Substitutions in a nanobody against ribosomal protein uS10

An exposed strand beside a helix and a loop poses a mixed chemical problem. Its backbone needs hydrogen-bond partners, while the nonpolar side chains nearby favor shelter from water, and a binder must accommodate both. Such a site on small ribosomal subunit protein uS10 was the target for a series of nanobody variants. All structures were predicted, and every judgment of binding was computed from their interfaces rather than measured.

Target sequence: MQNQRIRIRLKAFDHRLIDQATAEIVETAKRTGAQVRGPIPLPTRKERFTVLISPHVNKDARDQYEIRTHLRLVDIVEPTEKTVDALMRLDLAAGVDVQISLG

Starting nanobody: EVQLVESGGGVVQPGGSLRLSCAASGFTVNDAGLKWYRQAAGIERELIASIKISGTIHYVDSVKGRFTISRDNSENTMYLQMNSLRAEDTGLYYCAAVVSRKDGLILTMKTYWGQGTLVTVSS

Computed backbone of the complex, before any changes:
Amino acid sequence: MQNQRIRIRLKAFDHRLIDQATAEIVETAKRTGAQVRGPIPLPTRKERFTVLISPHVNKDARDQYEIRTHLRLVDIVEPTEKTVDALMRLDLAAGVDVQISLG
Amino acid sequence: EVQLVESGGGVVQPGGSLRLSCAASGFTVNDAGLKWYRQAAGIERELIASIKISGTIHYVDSVKGRFTISRDNSENTMYLQMNSLRAEDTGLYYCAAVVSRKDGLILTMKTYWGQGTLVTVSS
């Protein structure tokens, strides 16, 4: 009774995958009778690293890579017991990590 | 610890067959979304086949009719049977699992990846 809100955090390296997963979560929650707040994009995290192309071709040749982590926040208002069960049964695309706070 | 280990890759002539295995530990294969991806050189990793927890199977058009995904709960292993192999099937093949866990009031859905097994189709 006191848990009237579920907070869902999504993260992924591919913005297309995170948007697809967010849409599936929103549709699933609405289908179980819950109301949805969001999705809210959060600031993208960036991490940089250097990869050597080949030690035998050119020792000064290097690639810099940047990994971007996309983040989304969704709140579910007035979730039902079916809402929690449906969220646990979701089969999301690989590459999207989801954390759901039930309390 | 969740772990996925691929095996069965190798070199095969066009028209040949291979069977890839993905042995799972730390979760039960029937309780996860299971997927095969492949990555050719210089190209982004692409989904080629999946099994949902429900048992529903999906293939991309380029492998439909040639590849068969399956799972075996008794061996806790996912398989990919690849028939009528073509040169464009060459690449690194990864298994992936989307595993749901509950820890108190926190639910997580995390993707775990294998290290990949190389498939080379050459004449």
């Amino acid at each position: 009774m006191q848990n009237q809100r579920i907070r869902i955090r999504l993260k992924a390296f591919d913005h297309r995958l995170i948007d697809q997963a967010t849409a599936e979560i929103v549709e699933t929650a609405k289908r179980t009778g819950a109301q949805v707040r969001g999705p809210i994009p959060l600031p993208t995290r960036k991490e940089r690293f250097t990869v050597l192309i080949s030690p035998h071709v050119n020792k000064d040749a290097r690639d810099q890579y940047e990994i971007r982590t996309h983040l989304r926040l969704v709140d579910i208002v007035e979730p039902t017991e079916k809402t929690v069960d449906a969220l646990m049964r979701l089969d999301l695309a690989a590459g999207v990590d989801v954390q759901i706070s039930l309390g | 610890e969740v772990q996925l280990v691929e095996s069965g890759g190798g070199v095969v002539q066009p028209g040949g067959s291979l069977r890839l295995s993905c042995a799972a530990s730390g979760f039960t294969v029937n309780d996860a979304g299971l997927k095969w991806y492949r990555q050719a050189a210089g190209i982004e990793r692409e989904l080629i086949a999946s099994i949902k927890i429900s048992g529903t199977i999906h293939y991309v058009d380029s492998v439909k009719g040639r590849f068969t995904i399956s799972r075996d709960n008794s061996e806790n292993t996912m398989y990919l049977q690849m028939n009528s192999l073509r040169a464009e099937d060459t690449g690194l093949y990864y298994c992936a699992a989307v595993v749901s866990r509950k820890d108190g009031l926190i639910l997580t859905m995390k993707t775990y990846w294998g290290q990949g097994t190389l498939v080379t189709v050459s004449s």

Residues are numbered sequentially along each chain, without an antibody numbering scheme. The site comprised a helix ending at R89, a loop from L90 to V96, and a strand from D97 to S101, followed by L102 and G103. The nanobody's CDR3 loop ran along that strand, while CDR1, CDR2 and framework residues met the target loop. Each candidate was made from and compared with the reference, the best design up to that point.

The first candidate carried M109F in CDR3. Binder M109 lay against target L90, L92 and V98 and shared a backbone hydrogen bond with that valine. The candidate ranked better and became the reference. F109 kept these contacts and also reached target I100, suggesting that the ring filled the nonpolar pocket more fully.

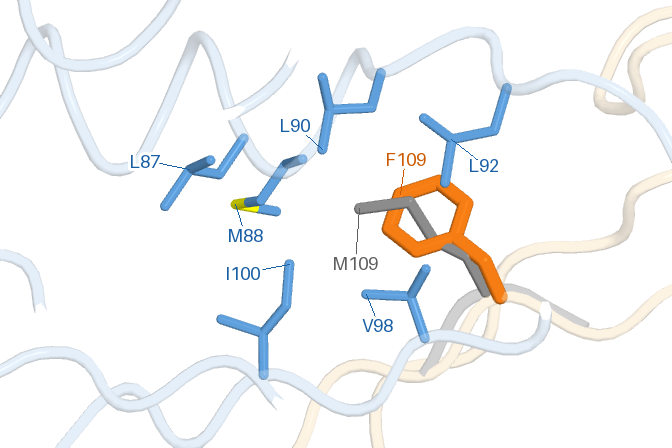
M109F is shown with the old side chain gray, the new one orange, and target residues including L90, L92, V98 and I100 blue. The close-ups each come from a single predicted structure, whose polar contacts are dashed; only those that persist from model to model count as bonds in the text.

F109D replaced that ring, which touched target L90, L92, V98 and I100, with aspartate. Predicted binding was far weaker, and no reliable bound arrangement emerged. Burying a short, charged side chain among hydrocarbons probably cost too much hydration.

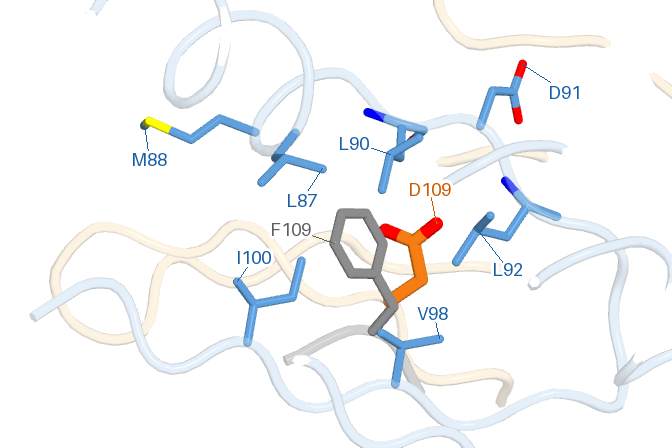
F109D is laid onto the reference pose near target L90, L92, V98 and I100.

G33A/T111I altered a CDR1 glycine that grazed target D91 and a CDR3 threonine resting on target A94 and G95. T111 also hydrogen-bonded to the G95 backbone and, through its own backbone, to target D97. The pair ranked far worse and could not be placed with confidence. Loss of the threonine hydroxyl was a plausible cause, although the added methyl at position 33 could also have mattered.

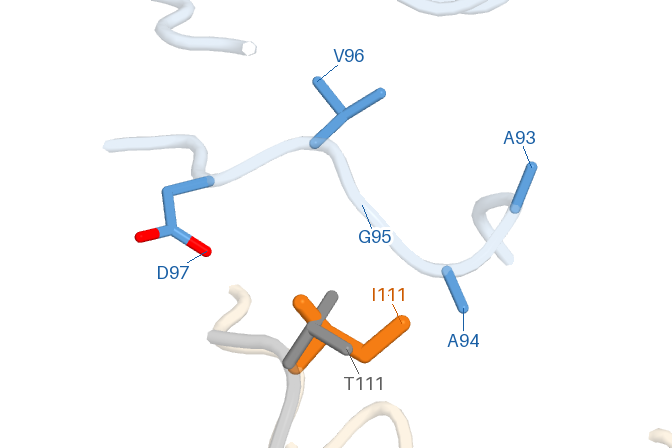
T111I is laid onto the reference pose beside target A94, G95 and D97.

T111N changed only the threonine bonded to target G95 and D97, keeping the position polar. This candidate came out far behind in the prediction, with no dependable model of the complex. Polarity alone was apparently insufficient, perhaps because an amide differs from a hydroxyl in reach and geometry.

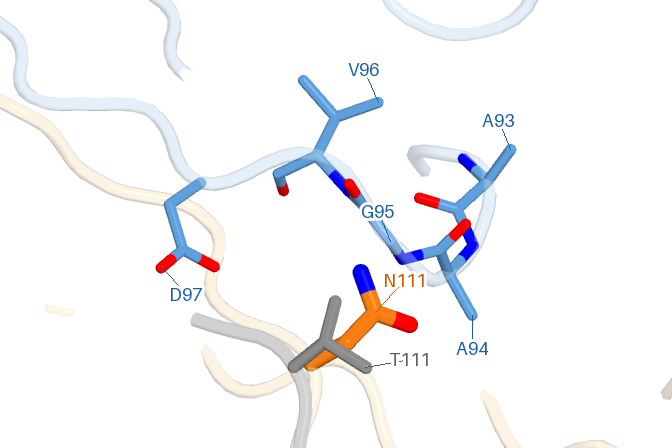
T111N is superimposed on the reference pose alongside target A93 through D97.

K35Q removed the charge from a CDR1 residue that touched target A93 and A94. The ranking was essentially unchanged, and the reference was retained. Q35 traded the lysine's packing for a hydrogen bond to the A94 backbone, seemingly an even exchange.

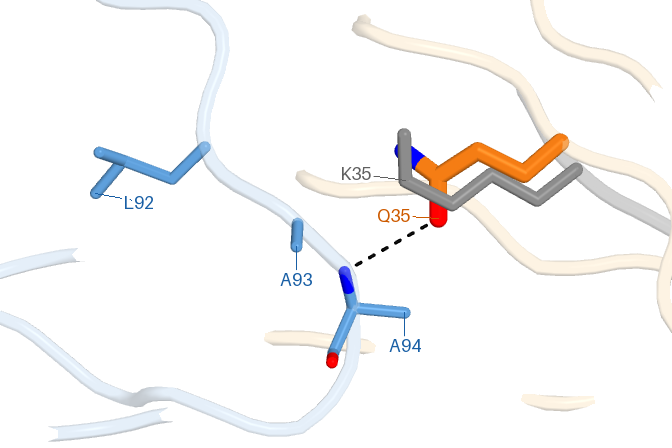
K35Q is shown with target L92, A93 and A94.

L105Y/L107A altered CDR3 leucines whose backbones paired with target L102 and I100, respectively. L107 also nestled against target M88 and I100. Predicted binding became far weaker, and the binder's placement was uncertain. Alanine probably left the patch between helix and strand poorly covered, but the tyrosine's effect could not be separated.

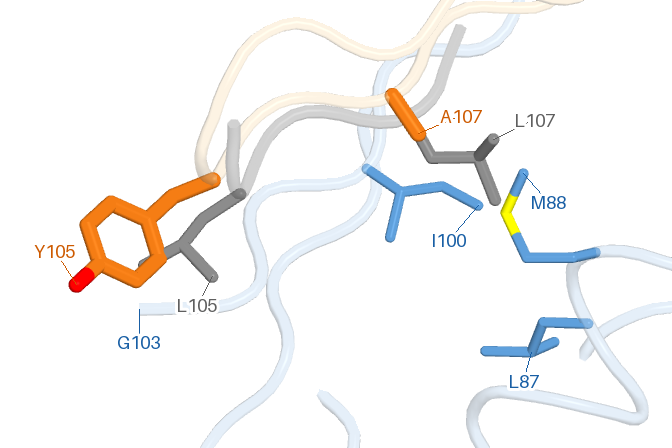
L105Y/L107A is shown with target L87, M88, I100 and G103.

L34V/F109H combined a change at a CDR1 residue lacking steady target contact with replacement of the ring touching target L90, L92, V98 and I100. It ranked about level with the reference and was not carried forward. H109 hydrogen-bonded to the backbone of target L87, touched target M88, L90 and V98, and preserved the strand pairing. Elsewhere, binder K35 gained a salt bridge to target D91 but left A93, and binder I53 lost its bond to D91. These gains and losses may have balanced.

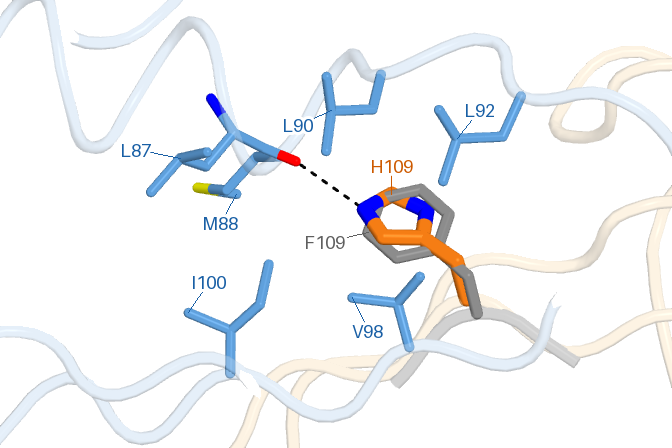
F109H is shown among target L87, M88, L90 and V98.

In G33Q/F109T, the glycine skimming target D91 grew, while the phenylalanine against target L90, L92, V98 and I100 shrank. The candidate ranked far worse, yielding no trustworthy complex. Threonine may have been too short for the pocket, although glutamine at position 33 could have contributed.

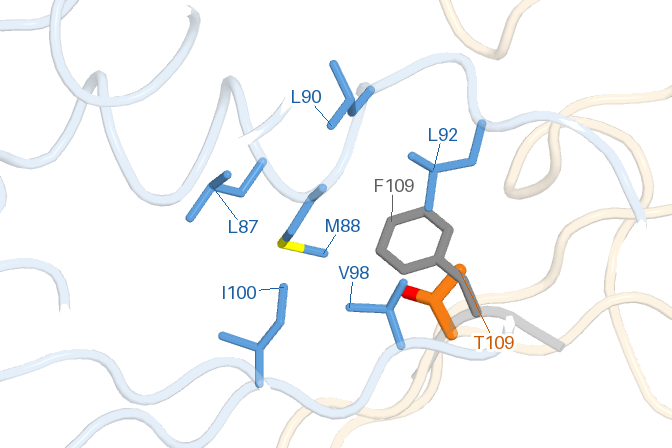
F109T is shown with target L90, L92, V98 and I100.

I53G/K102F changed a CDR2 residue whose backbone bonded to target D91 and a CDR3 lysine lying on target M88. Predicted binding stayed much the same, so the reference stood. G53 made no lasting contact, whereas binder F102 touched both M88 and L102 of the target. The added packing possibly offset the lost bond.

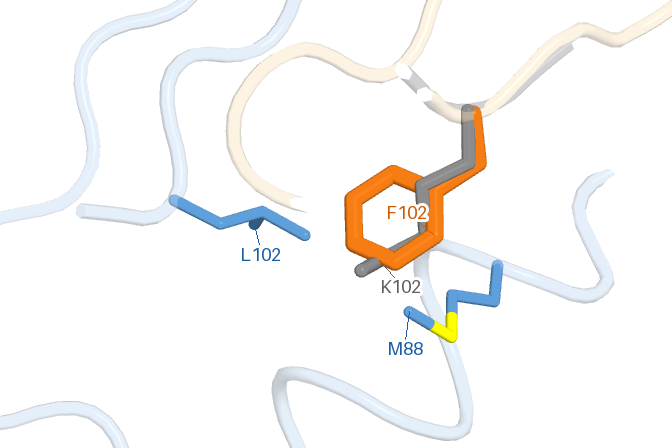
Binder substitution K102F is shown beside target M88 and L102.

K52Y/T108Q replaced a CDR2 lysine touching target D91 and a CDR3 threonine touching target Q99. The pair fell far behind in the prediction and had no well-defined placement. Removing a positive charge near D91 may have hurt, but neither substitution was tested alone.

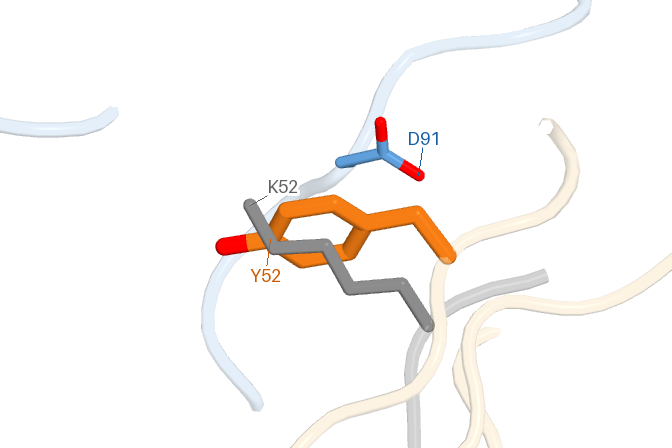
K52Y is shown next to target D91.

V98S/I106M involved binder V98, which contacted target L92 and A94, and binder I106, which lay across target Q99 and S101. It ranked far worse, leaving no reliable contacts to inspect. Serine may have removed useful nonpolar surface, or flexible methionine may have supported the extended CDR3 less well than branched isoleucine.

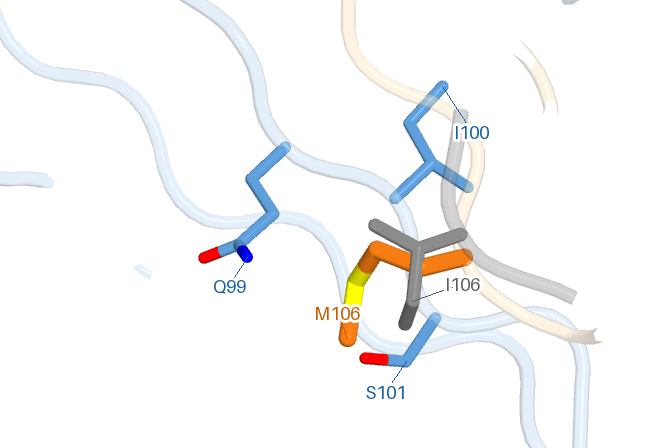
I106M is shown with target Q99, I100 and S101.

I53Y/L107N changed the residue bonded through its backbone to target D91 and the leucine covering target M88 and I100. Predicted binding was far weaker, with the bound arrangement unresolved. An amide probably suited that nonpolar patch poorly. This reading agreed with the L107A candidate, though both carried another substitution.

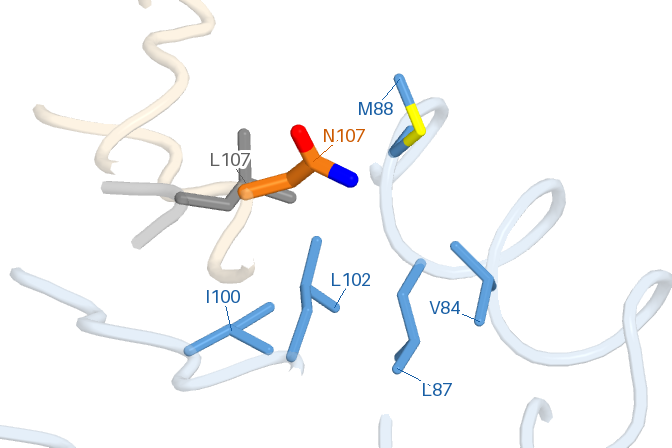
L107N is laid onto the reference pose near target V84, L87, M88, I100 and L102.

I53R/L107I revisited the same positions, with their contacts to target D91, M88 and I100. This pair came out ahead in the prediction and became the reference. I107 kept the leucine's contacts and added target L102, while R53 bonded to the backbone of target M88 in place of D91. Binder F109 also reached M88, and binder K35 gained a salt bridge to D91 while leaving target A94. Fuller nonpolar packing and the new polar contacts could each have helped.

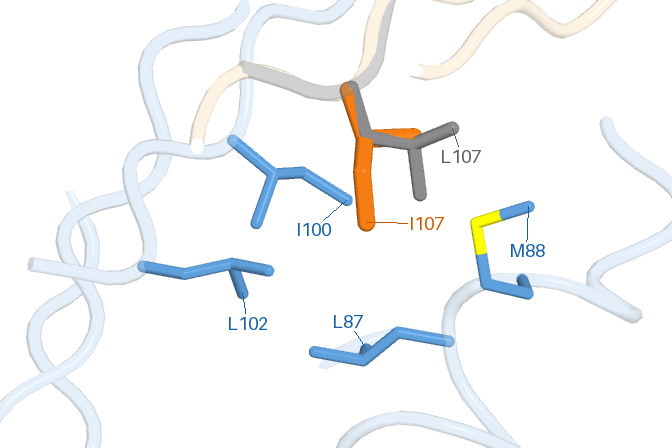
L107I is shown with target L87, M88, I100 and L102.

K35Y/F109H replaced the lysine that now paired with target D91 and touched A93, along with the ring contacting target M88, L90, L92, V98 and I100. Predicted binding was stronger, and both substitutions entered the reference. Y35 rested on target A94 and hydrogen-bonded to the L92 backbone. H109 gave up L92 and I100 but bonded to the backbone of target L87, and binder R53 gained bonds to the backbones of target R89 and L90. Since histidine had made little difference alongside L34V, the benefit may have come from tyrosine or from the combination with R53 and I107.

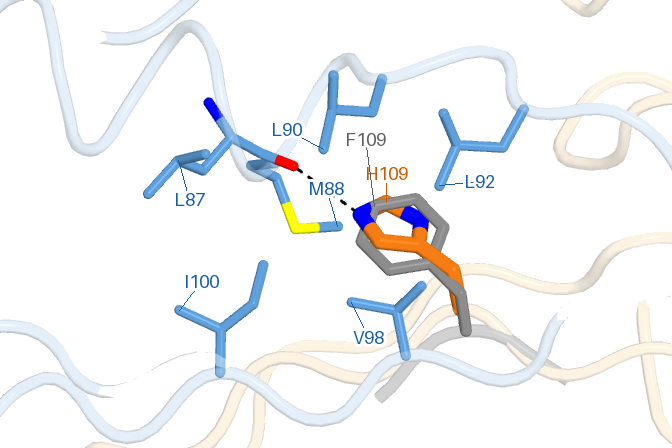
F109H is shown with target L87, M88, L90, L92, V98 and I100.

I106T/T111L made the residue over target Q99 and S101 more polar, and the residue bonded to target G95 nonpolar. The candidate ranked far worse. The binder shifted, and T106 only brushed target Q99 and I100. L111 kept its backbone bond to target D97 but lost the bond to G95, while binder V98 and K110 lost their packing on target A94 and D97, respectively. New backbone bonds from binder R53 and S54 to target D91 apparently could not compensate.

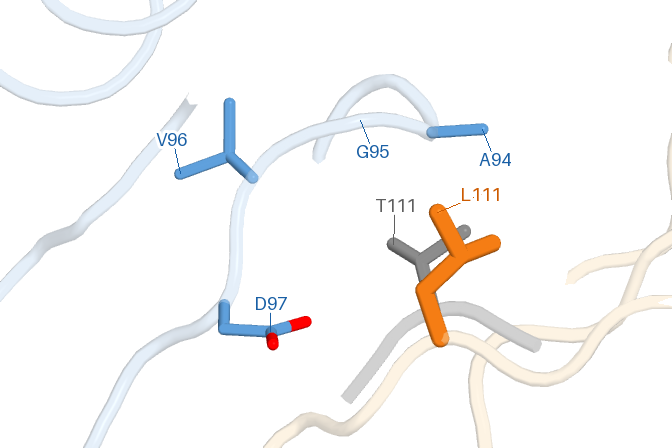
T111L is shown beside target A94, G95, V96 and D97.

T111N was then tested in the updated reference, where threonine still touched target A94 and G95 and bonded to G95 and D97. It came out behind in the prediction. N111 preserved those contacts and added hydrogen bonds to target D97 and the V96 backbone, although binder K110 no longer lay against D97. The contacts did not readily explain the decline, a reminder that extra hydrogen bonds need not strengthen predicted binding.

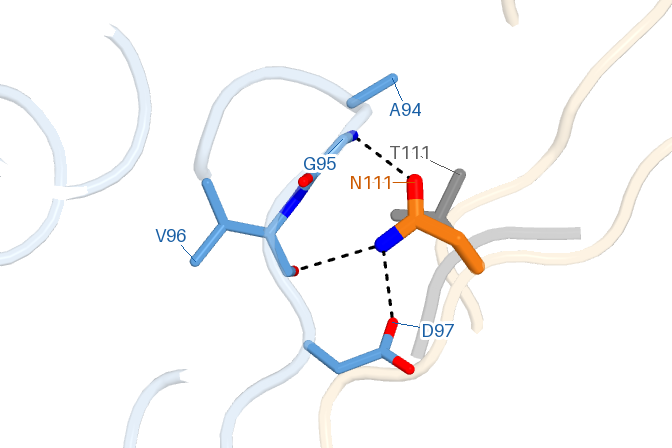
T111N is shown with target A94 through D97.

Y35K/T111V restored lysine where tyrosine met target L92 and A94, and exchanged the hydroxyl bonded to target G95 for a methyl. Predicted binding was far weaker. K35 kept a bond to the L92 backbone and formed a salt bridge with target D91. V111 retained only its packing on A94, and binder K110 lost target D97. Because valine closely matches threonine in shape, the lost contacts pointed to the hydroxyl, though removing tyrosine may have added to the penalty.

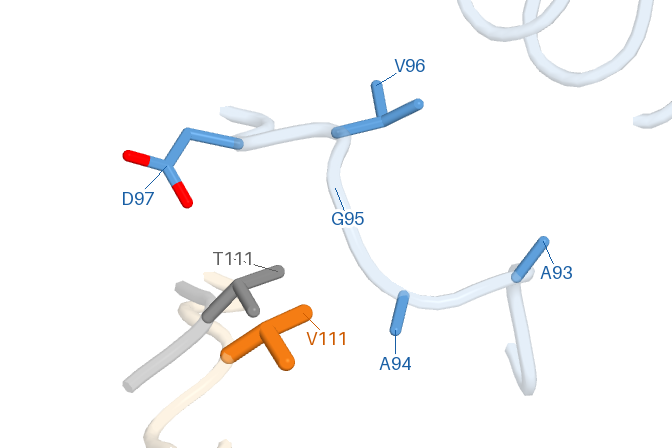
T111V is shown with target A93 through D97.

K52R/T111M changed the lysine against target D91 and the threonine bonded to target G95 and D97. The candidate ranked worse. R52 added a bond to the D91 backbone, while M111 kept its contacts with target A94 and D97 but lost G95. Binder Y35 and R53 lost their bonds to target L92 and R89, respectively, and binder Y37 left A94. These losses probably outweighed the arginine's new bond.

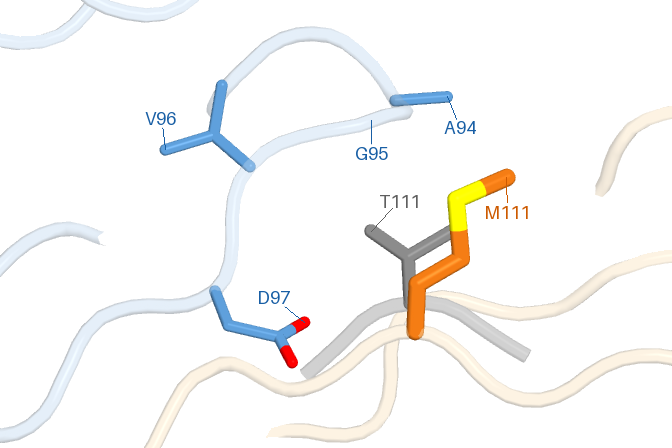
T111M is shown near target A94, G95, V96 and D97.

The best design overall was therefore the reference established by K35Y/F109H. It differed from the start by K35Y/I53R/L107I/M109H, ranked far better than the start, and had a confidently predicted interface.

Final nanobody: EVQLVESGGGVVQPGGSLRLSCAASGFTVNDAGLYWYRQAAGIERELIASIKRSGTIHYVDSVKGRFTISRDNSENTMYLQMNSLRAEDTGLYYCAAVVSRKDGLIITHKTYWGQGTLVTVSS

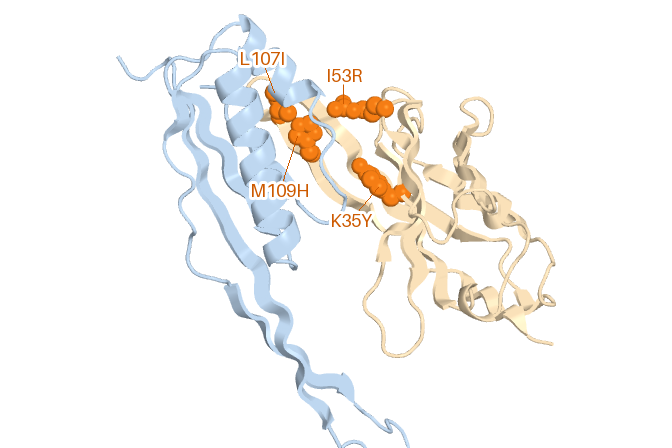
The whole final complex is shown with the target pale blue, the binder pale orange, and side chains that differ from the start as orange spheres.

The predictions favored a binder whose CDR3 backbone at positions 105, 107 and 109 paired with target L102, I100 and V98. Binder position 107 suited a substantial aliphatic side chain against target M88 and I100, with isoleucine in the best design. Position 109 suited a ring, either phenylalanine for packing or histidine for packing plus a bond to the target helix. At position 111, threonine offered a compact hydroxyl to target G95, and every candidate that replaced it ranked lower.

Around this core, the favored design used Y35 and R53 to hydrogen-bond to the backbone of the target's loop and helix end, while binder Y37, V98 and W113 surrounded target A94. The clearest substitutions to avoid were aspartate at binder position 109 and asparagine at 111, each tested alone. Evidence from paired substitutions also argued, less directly, against small or polar residues at 107, threonine at 109, nonpolar residues at 111, enlargement of binder G33, and replacement of binder K52, V98 or I106.